The target was a bacterial protein containing a DUF4007 domain, and the sequence used may represent only one domain of it. Its binding site was a largely helical surface, with nonpolar side chains interspersed among polar and charged ones.

Target sequence: MAELVNHALKEPKFKDKELAKPFKYGAPFAAIYRSWLHKTGLAEMGLPLVLTEMGKMVFDNDPTLESDTTKWFLYHELVTDPERAEAWHYFALEFLPKHSTFTKDELLDGLADKLSPHSMQHFSPGSKLNQQIARKIIQVYTESDGFGDLKMIAKDGETFKRLSPKVLGPWKTSAALEKAYR

Starting design, a minibinder of 93 residues: SSKNEVMLALKLALQLRKAGGSERRLPFAASLFAEYALQYPERTERQIEEIERELGATPEQKRELRAGLREIKEKGDPLPFALAVFLILMAGR

Predicted complex (target, then binder):
């Protein structure tokens, strides 16, 4: 991702095909990476790729996005704004609080209920798009390339477990602070 | 594996204040910074003057930050430090 950003900044007129070319990816992968940069607050929506002030600071100080500090920030930004990332907001703030354990099918049902008012064709429980969203959520929360190292959920066979609030220290401290002063 | 998580968390907190937006950002930013001060208390203590300078802390705010750092070191409680940081961030909004 960092190399993609550096490439994009060299030529602001690049479209997704040109952005992906040095990395032997197709245009859809470049678009996916741009979407993630936007959803996490690092970049403006669309083309040309323009980093936000937050994005500039992050890439200046953690260009490989490997720091746990960066990952907690990206997670917080990903899930707090439903207008940026509705499915991610739903999972983090509505689904997880109600499910100490869950299966992929339970997640699919929840996503379908949340998203089907937009389009039943695209967001029914059996739709390809809904399944792709559920798979991506699970993948990002469990894999070290995503937020797996933050230990927010754990896989146990076909079941996923929401982990203890103790492993989410910044969230616990923030909740106590908000209670004290909101 | 970042070498200076404490200063990165401070820079993120300052950038979130500058950007404005959601009221949830500042409590989270202060809390994230305090959790990393809890993980690296000796590093935080060595950098306290730089932290105070970057936050623009008044003499009273410096006292509160240092009291919060003592609570981290003596009791493992990050909340007083998080509060001290949060109040500075709010005052600079």
């Amino acid at each position: 991702m960092a190399e993609l950003v550096n490439h994009a900044l060299k030529e602001p007129k690049f479209k997704d095909k040109e952005l992906a070319k040095p990395f032997k990816y197709g245009a859809p992968f470049a678009a996916i990476y741009r979407s993630w940069l936007h959803k996490t607050g690092l970049a403006e929506m669309g083309l040309p790729l323009v980093l936000t002030e937050m994005g500039k600071m992050v890439f200046d100080n953690d260009p490989t996005l490997e720091s746990d500090t960066t990952k907690w920030f990206l997670y917080h930004e990903l899930v707090t704004d439903p207008e940026r990332a509705e499915a991610w907001h739903y999972f983090a703030l509505e689904f997880l609080p109600k499910h100490s354990t869950f299966t992929k099918d339970e997640l699919l049902d929840g996503l379908a209920d949340k998203l089907s008012p937009h389009s039943m064709q695209h967001f029914s429980p059996g739709s390809k798009l809904n399944q792709q969203i559920a798979r991506k959520i699970i993948q990002v929360y469990t894999e070290s390339d995503g937020f797996g190292d933050l230990k927010m959920i754990a896989k146990d066979g076909e079941t996923f477990k929401r982990l203890s609030p103790k492993v989410l220290g910044p969230w616990k401290t923030s909740a106590a602070l908000e209670k004290a002063y909101r | 594996s970042s070498k200076n998580e404490v200063m990165l968390a401070l820079k993120l907190a300052l950038q979130l204040r500058k950007a404005g937006g959601s009221e949830r950002r500042l409590p989270f930013a202060a809390s994230l910074f305090a959790e990393y001060a809890l993980q690296y208390p000796e590093r935080t203590e060595r950098q306290i003057e730089e932290i105070e300078r970057e936050l623009g802390a008044t003499p009273e705010q410096k006292r509160e930050l240092r009291a919060g750092l003592r609570e981290i070191k003596e009791k493992g409680d990050p909340l007083p430090f998080a509060l001290a940081v949060f109040l500075i961030l709010m005052a600079g909004r």

All structures and binding outcomes described here were computed, not measured. In the starting model, binder helix 1 lay along target M54, M57, T69 and F73. Helix 2 reached target W72, H76, E77 and the stretch from G169 to E178, while helix 5 covered target A176, L177 and Y181. Each variant was built from and compared with the best design so far, called the reference, which was initially the starting design.

The paired substitutions K18->R and R25->E lowered predicted affinity. In helix 1, K18 had no stable target contact, and arginine only grazed target E53. In helix 2, R25 had formed a salt bridge with target E77, despite lying near the positive target R84. Glutamate replaced that attraction with a negative charge beside E77. This reversal was the likelier cause, although the substitutions were not tested separately.

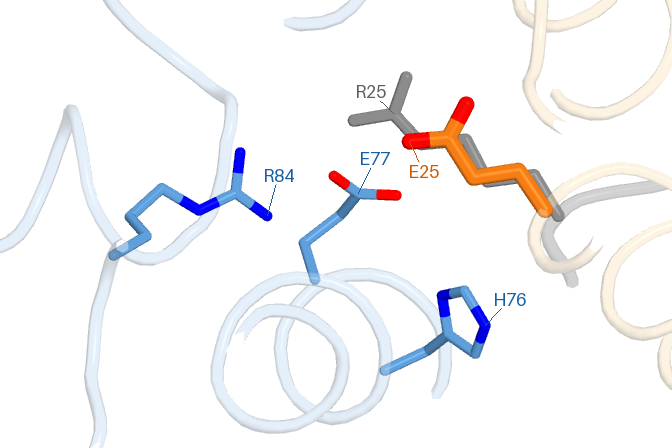
Binder substitution R25->E near target H76, E77 and R84, with the old side chain in gray, the new one in orange and target residues in blue. Here and below, any dashes link polar atoms that lie close in one sampled model; some don't hold up in repeat predictions, and the text doesn't count them.

E5->G, in helix 1, was predicted to be harmful. The glutamate had hydrogen-bonded to target S67 and T69, including the T69 backbone. Glycine has no side chain for such bonds and also tends to destabilize helices. The variant could not be placed reliably on the target, so both explanations remained tentative.

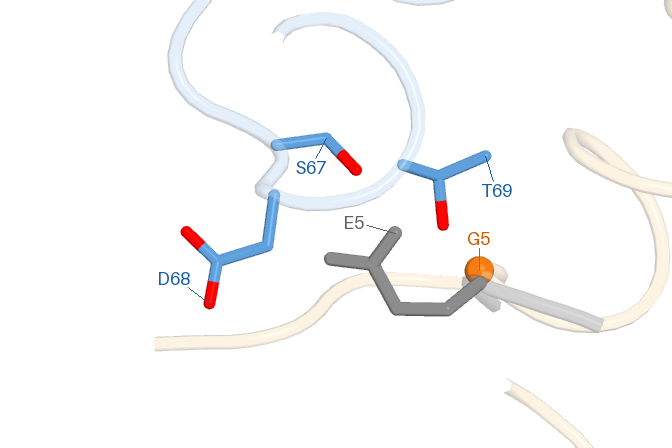
Binder substitution E5->G beside target S67, D68 and T69.

With A82->L, in helix 5, the predicted effect was negative. The alanine had made only marginal contact with target T173 and L177. Leucine may have been too large for that space, but the variant's binding geometry was too uncertain to establish this.

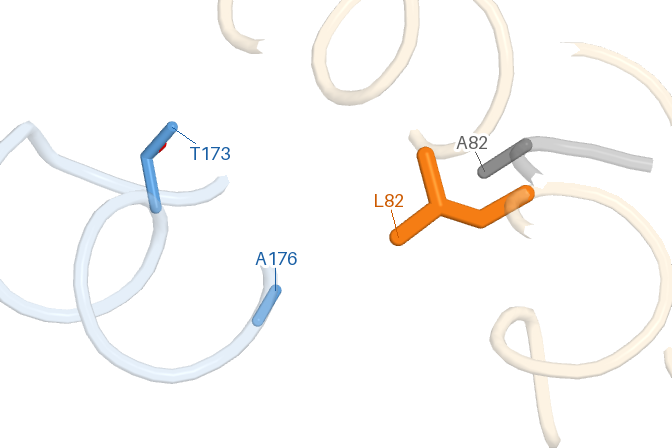
Binder substitution A82->L with target T173 and A176.

A19->E, in helix 1, raised predicted affinity. Alanine had made no persistent contact, whereas the longer glutamate rested against target M54. Its methylene groups plausibly covered part of the methionine while the carboxylate stayed accessible to water. Elsewhere, binder E5 gained a backbone hydrogen bond to target T69, binder Y36 lost its bond to the T69 backbone, and binder Q15 lost contact with target E53. This variant became the reference.

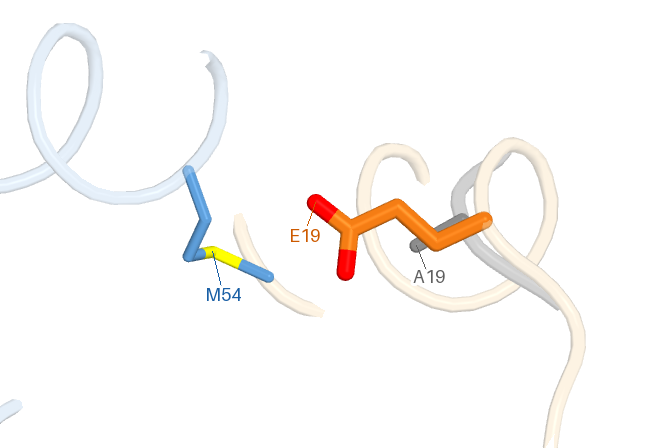
Binder substitution A19->E next to target M54.

The modelled interface deteriorated sharply with L8->K, in helix 1. Leucine had packed against target T69, but lysine only brushed S67 and T69. Nearby, binder K11 lost both its contact with target M57 and its hydrogen bond to N61. A charged group was probably a poor replacement for nonpolar packing here, and new contacts at binder Q15, A29 and Y36 did not compensate.

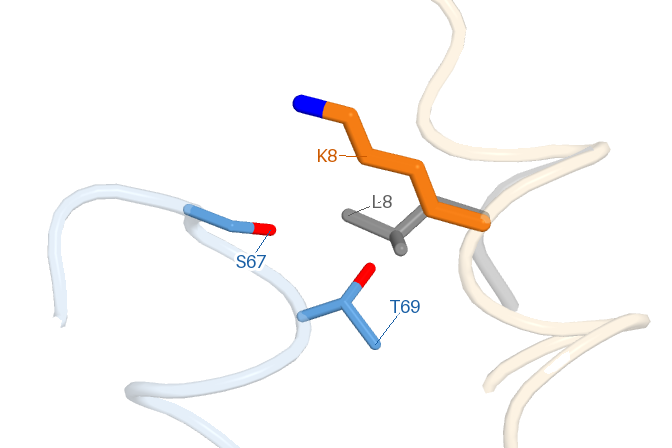
Binder substitution L8->K near target S67 and T69, with the previous binder superimposed on the new pose.

A30->L, in helix 2, was predicted to be helpful. Both side chains made only glancing contact with target L177, so the local contacts did not explain the gain. Changes elsewhere were mixed: for example, binder K3 and Q15 gained contact with target E66 and E53, respectively, while binder E19 lost its packing on target M54. The substitution was carried forward alongside A19->E.

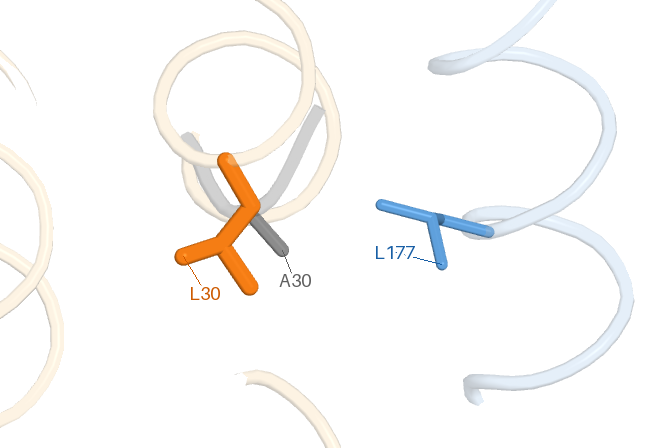
Binder substitution A30->L beside target L177.

Predicted affinity was lower after Q15->R, in helix 1. Glutamine had lain against both target E53 and M54, while arginine kept only M54. The new positive charge formed no salt bridge with E53, suggesting that the shorter, neutral side chain fitted this spot better.

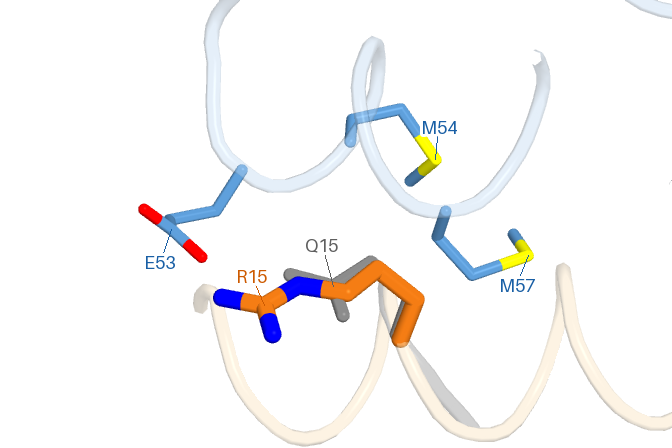
Binder substitution Q15->R with target E53, M54 and M57.

K11->T, also in helix 1, had a strongly negative predicted effect. Lysine had packed against target M57 and hydrogen-bonded to N61, a dual role suited to its long hydrocarbon stem and terminal amine. Threonine appeared too short for either task and scarcely reached N61. Among other shifts, binder E19 came close to the like charge of target E53.

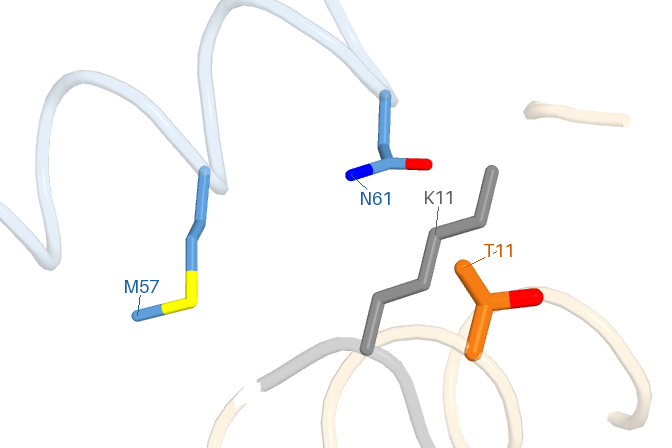
Binder substitution K11->T near target M57 and N61.

Together, L8->W in helix 1 and P27->M in helix 2 improved the modelled interface. Where leucine had packed only on target T69, tryptophan spanned M57, V58, N61 and T69 and hydrogen-bonded to T70. The indole ring offers both a broad nonpolar face and an NH donor, which plausibly suited this mixed surface. Methionine retained proline's contacts with target L177, E178 and Y181 but not S174. Binder E19 also regained its packing on target M54 and bonded to that residue's backbone. The contacts pointed toward tryptophan as a source of the gain, but neither substitution was made alone. Both entered the reference.

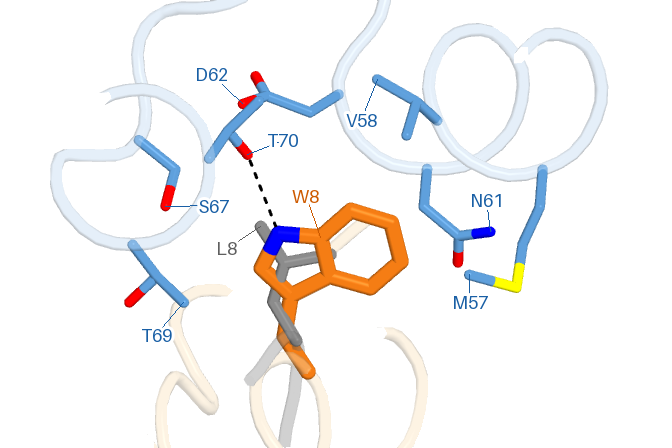
Binder substitution L8->W among target M57, V58, N61, T69 and T70.

The combination of E35->L in helix 2 and F86->P in helix 5 gave much lower predicted affinity. E35 had contacted target G169 and P170 and hydrogen-bonded to T173, whereas leucine kept only P170. F86 had covered target L177 and Y181, whereas proline kept only Y181. Lacking a backbone NH, proline may also have distorted its helix. The loss could have arisen from either substitution or both.

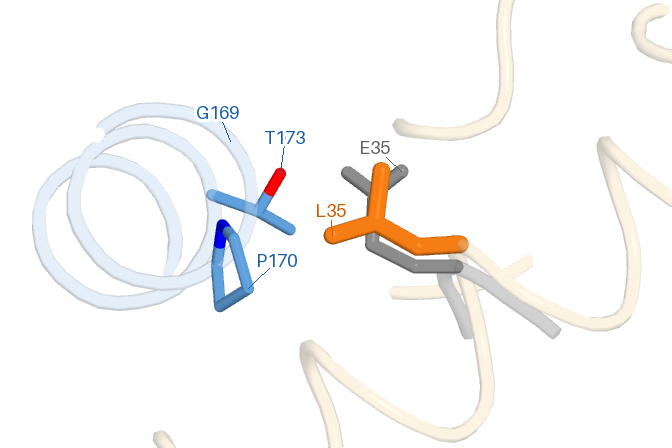
Binder substitution E35->L with target G169, P170 and T173.

M27->Y was predicted to be harmful. Tyrosine preserved the contacts with target L177 and E178 but lost Y181, and binder F86 no longer packed against target L177. The rigid ring may have conformed to this target helix less readily than the flexible methionine.

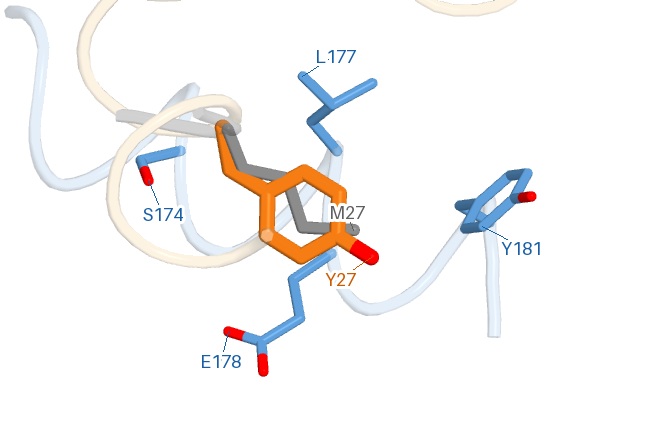
Binder substitution M27->Y near target S174, L177, E178 and Y181.

S31->W, in helix 2, caused a large drop in predicted affinity. Serine had sat against target P170, T173 and S174, hydrogen-bonding to the S174 backbone. Tryptophan kept P170, reached target V167 and bonded to T173, but gave up S174. The backbone of binder F28 lost its bond to target S174 as well. A small polar residue probably let helix 2 approach the target in a way that the bulky ring prevented.

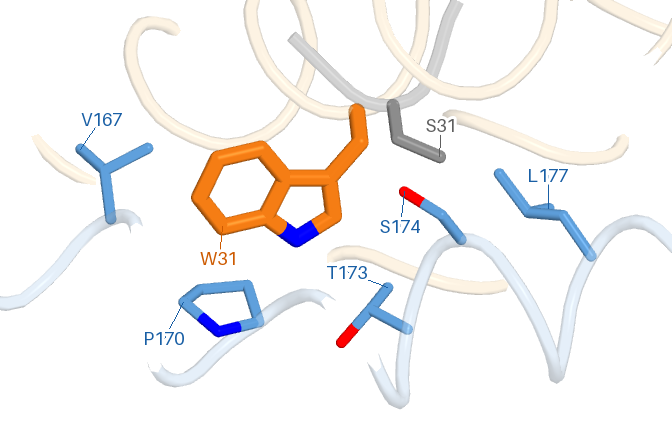
Binder substitution S31->W among target V167, P170, T173, S174 and L177.

The predicted effect of W8->S was strongly negative. Serine made no lasting target contact, forfeiting the packing on target M57, V58, N61 and T69 and the bond to T70. Its hydroxyl was evidently no replacement for the reach and surface of the indole. Because binder M27 was unchanged, this variant showed that the modelled interface relied heavily on W8.

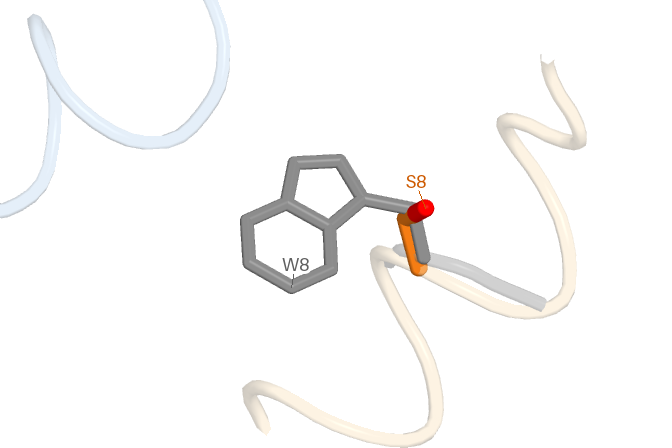
Binder substitution W8->S, with the previous binder superimposed on the new pose.

L83->I, in helix 5, left predicted affinity about the same. Both isomers packed against target L177, and the loss of contact between binder L87 and target Y181 carried no evident cost. Either aliphatic shape seemed acceptable here, and the reference retained leucine.

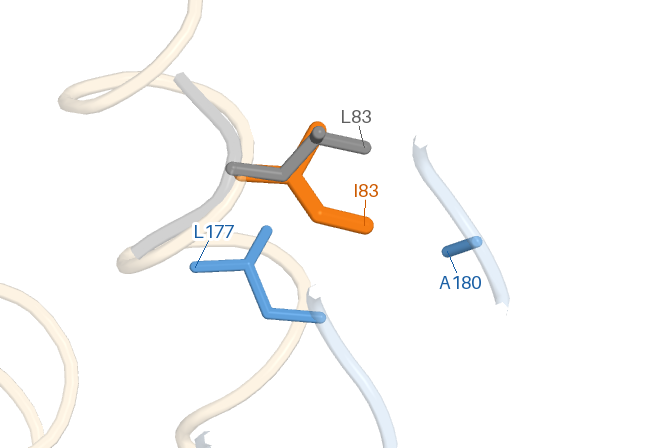
Binder substitution L83->I beside target L177 and A180.

A9->G, in helix 1, was predicted to be harmless, though it offered no gain. Alanine and glycine each only skimmed target T69, so the methyl group probably contributed little. Binder E5 lost hydrogen bonds to target S67 and T69 in this variant, suggesting that those bonds alone might not explain the earlier cost of E5->G. Alanine was kept.

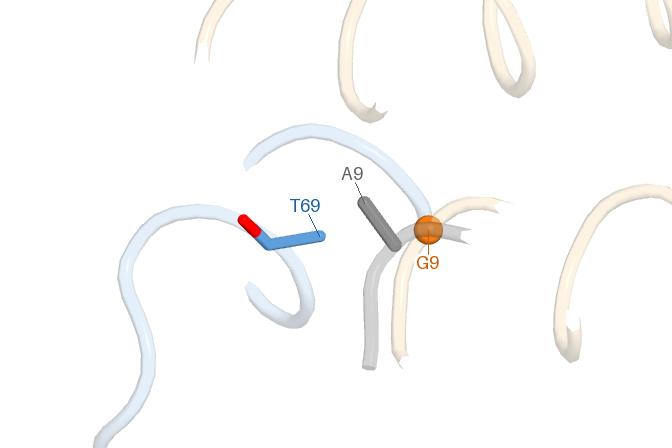
Binder substitution A9->G next to target T69.

With E19->F, the modelled interface deteriorated markedly. Glutamate had packed against target M54 and hydrogen-bonded to its backbone. Phenylalanine, whose side chain cannot form that bond, lay against target M57 instead, and binder Q15 also lost contact with M54. Taken with the earlier comparison to alanine, this suggested that the position favored a side chain both long and polar.

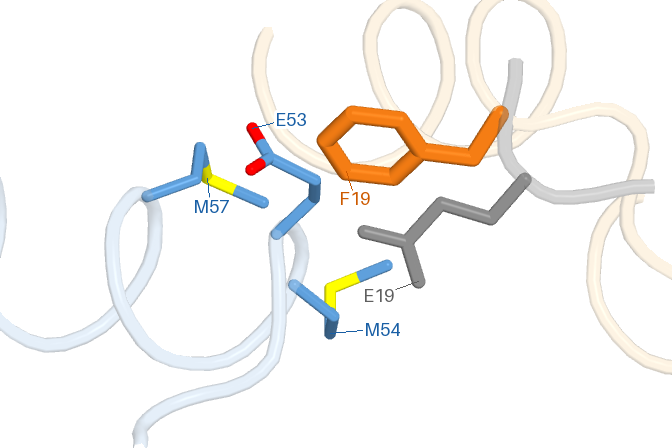
Binder substitution E19->F with target E53, M54 and M57.

L32->Y, in helix 2, lowered predicted affinity. Leucine had nestled among target W72, F73 and P170, while tyrosine exchanged F73 for T69. Binder F28 and Y36 lost hydrogen bonds to target S174 and T69, respectively, and binder A29 lost contact with target F73. The larger, more polar ring probably fitted this nonpolar cluster less well and disturbed the seating of the helix.

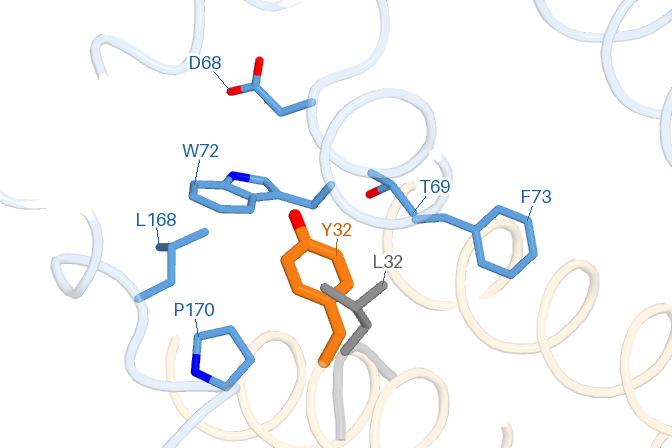
Binder substitution L32->Y among target T69, W72, F73 and P170.

The best design overall carried L8->W, A19->E, P27->M and A30->L. Its predicted affinity was much higher than that of the starting design, and its interface was modelled with confidence.

Final sequence: SSKNEVMWALKLALQLRKEGGSERRLMFALSLFAEYALQYPERTERQIEEIERELGATPEQKRELRAGLREIKEKGDPLPFALAVFLILMAGR

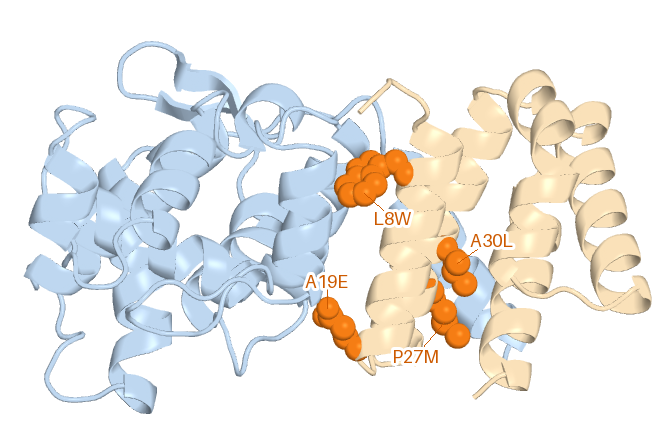
The final complex, with the target in pale blue, the binder in pale orange and the side chains that differ from the start as orange spheres.

Along binder helix 1, the predictions favored tryptophan at position 8, covering target M57, V58, N61 and T69 and bonding to T70. Around it they favored polar side chains with enough reach: glutamate at 5 near target S67 and T69, lysine at 11 over target M57, and glutamine at 15 and glutamate at 19 against target M54.

On helix 2, the preferred design placed arginine at 25 opposite target E77, a small serine at 31 against target S174, and leucine at 32 among target W72, F73 and P170. Methionine was preferred to tyrosine at 27, and leucine to alanine at 30, the latter for unclear reasons. On helix 5, either leucine or isoleucine at 83 served to cover target L177. Support for binder R25, the hydrogen-bonding E35 and the aromatic F86 came only from paired substitutions, while binder F28, Y36 and L79 were among the interface residues never varied.

The predictions disfavored lysine or serine at binder position 8, shortened side chains at 5 and 11, arginine at 15, aromatic rings at 19, 27, 31 and 32, and leucine at 82. With less certainty, they also argued against a negative charge facing target E77, a nonpolar replacement for binder E35 and proline within helix 5.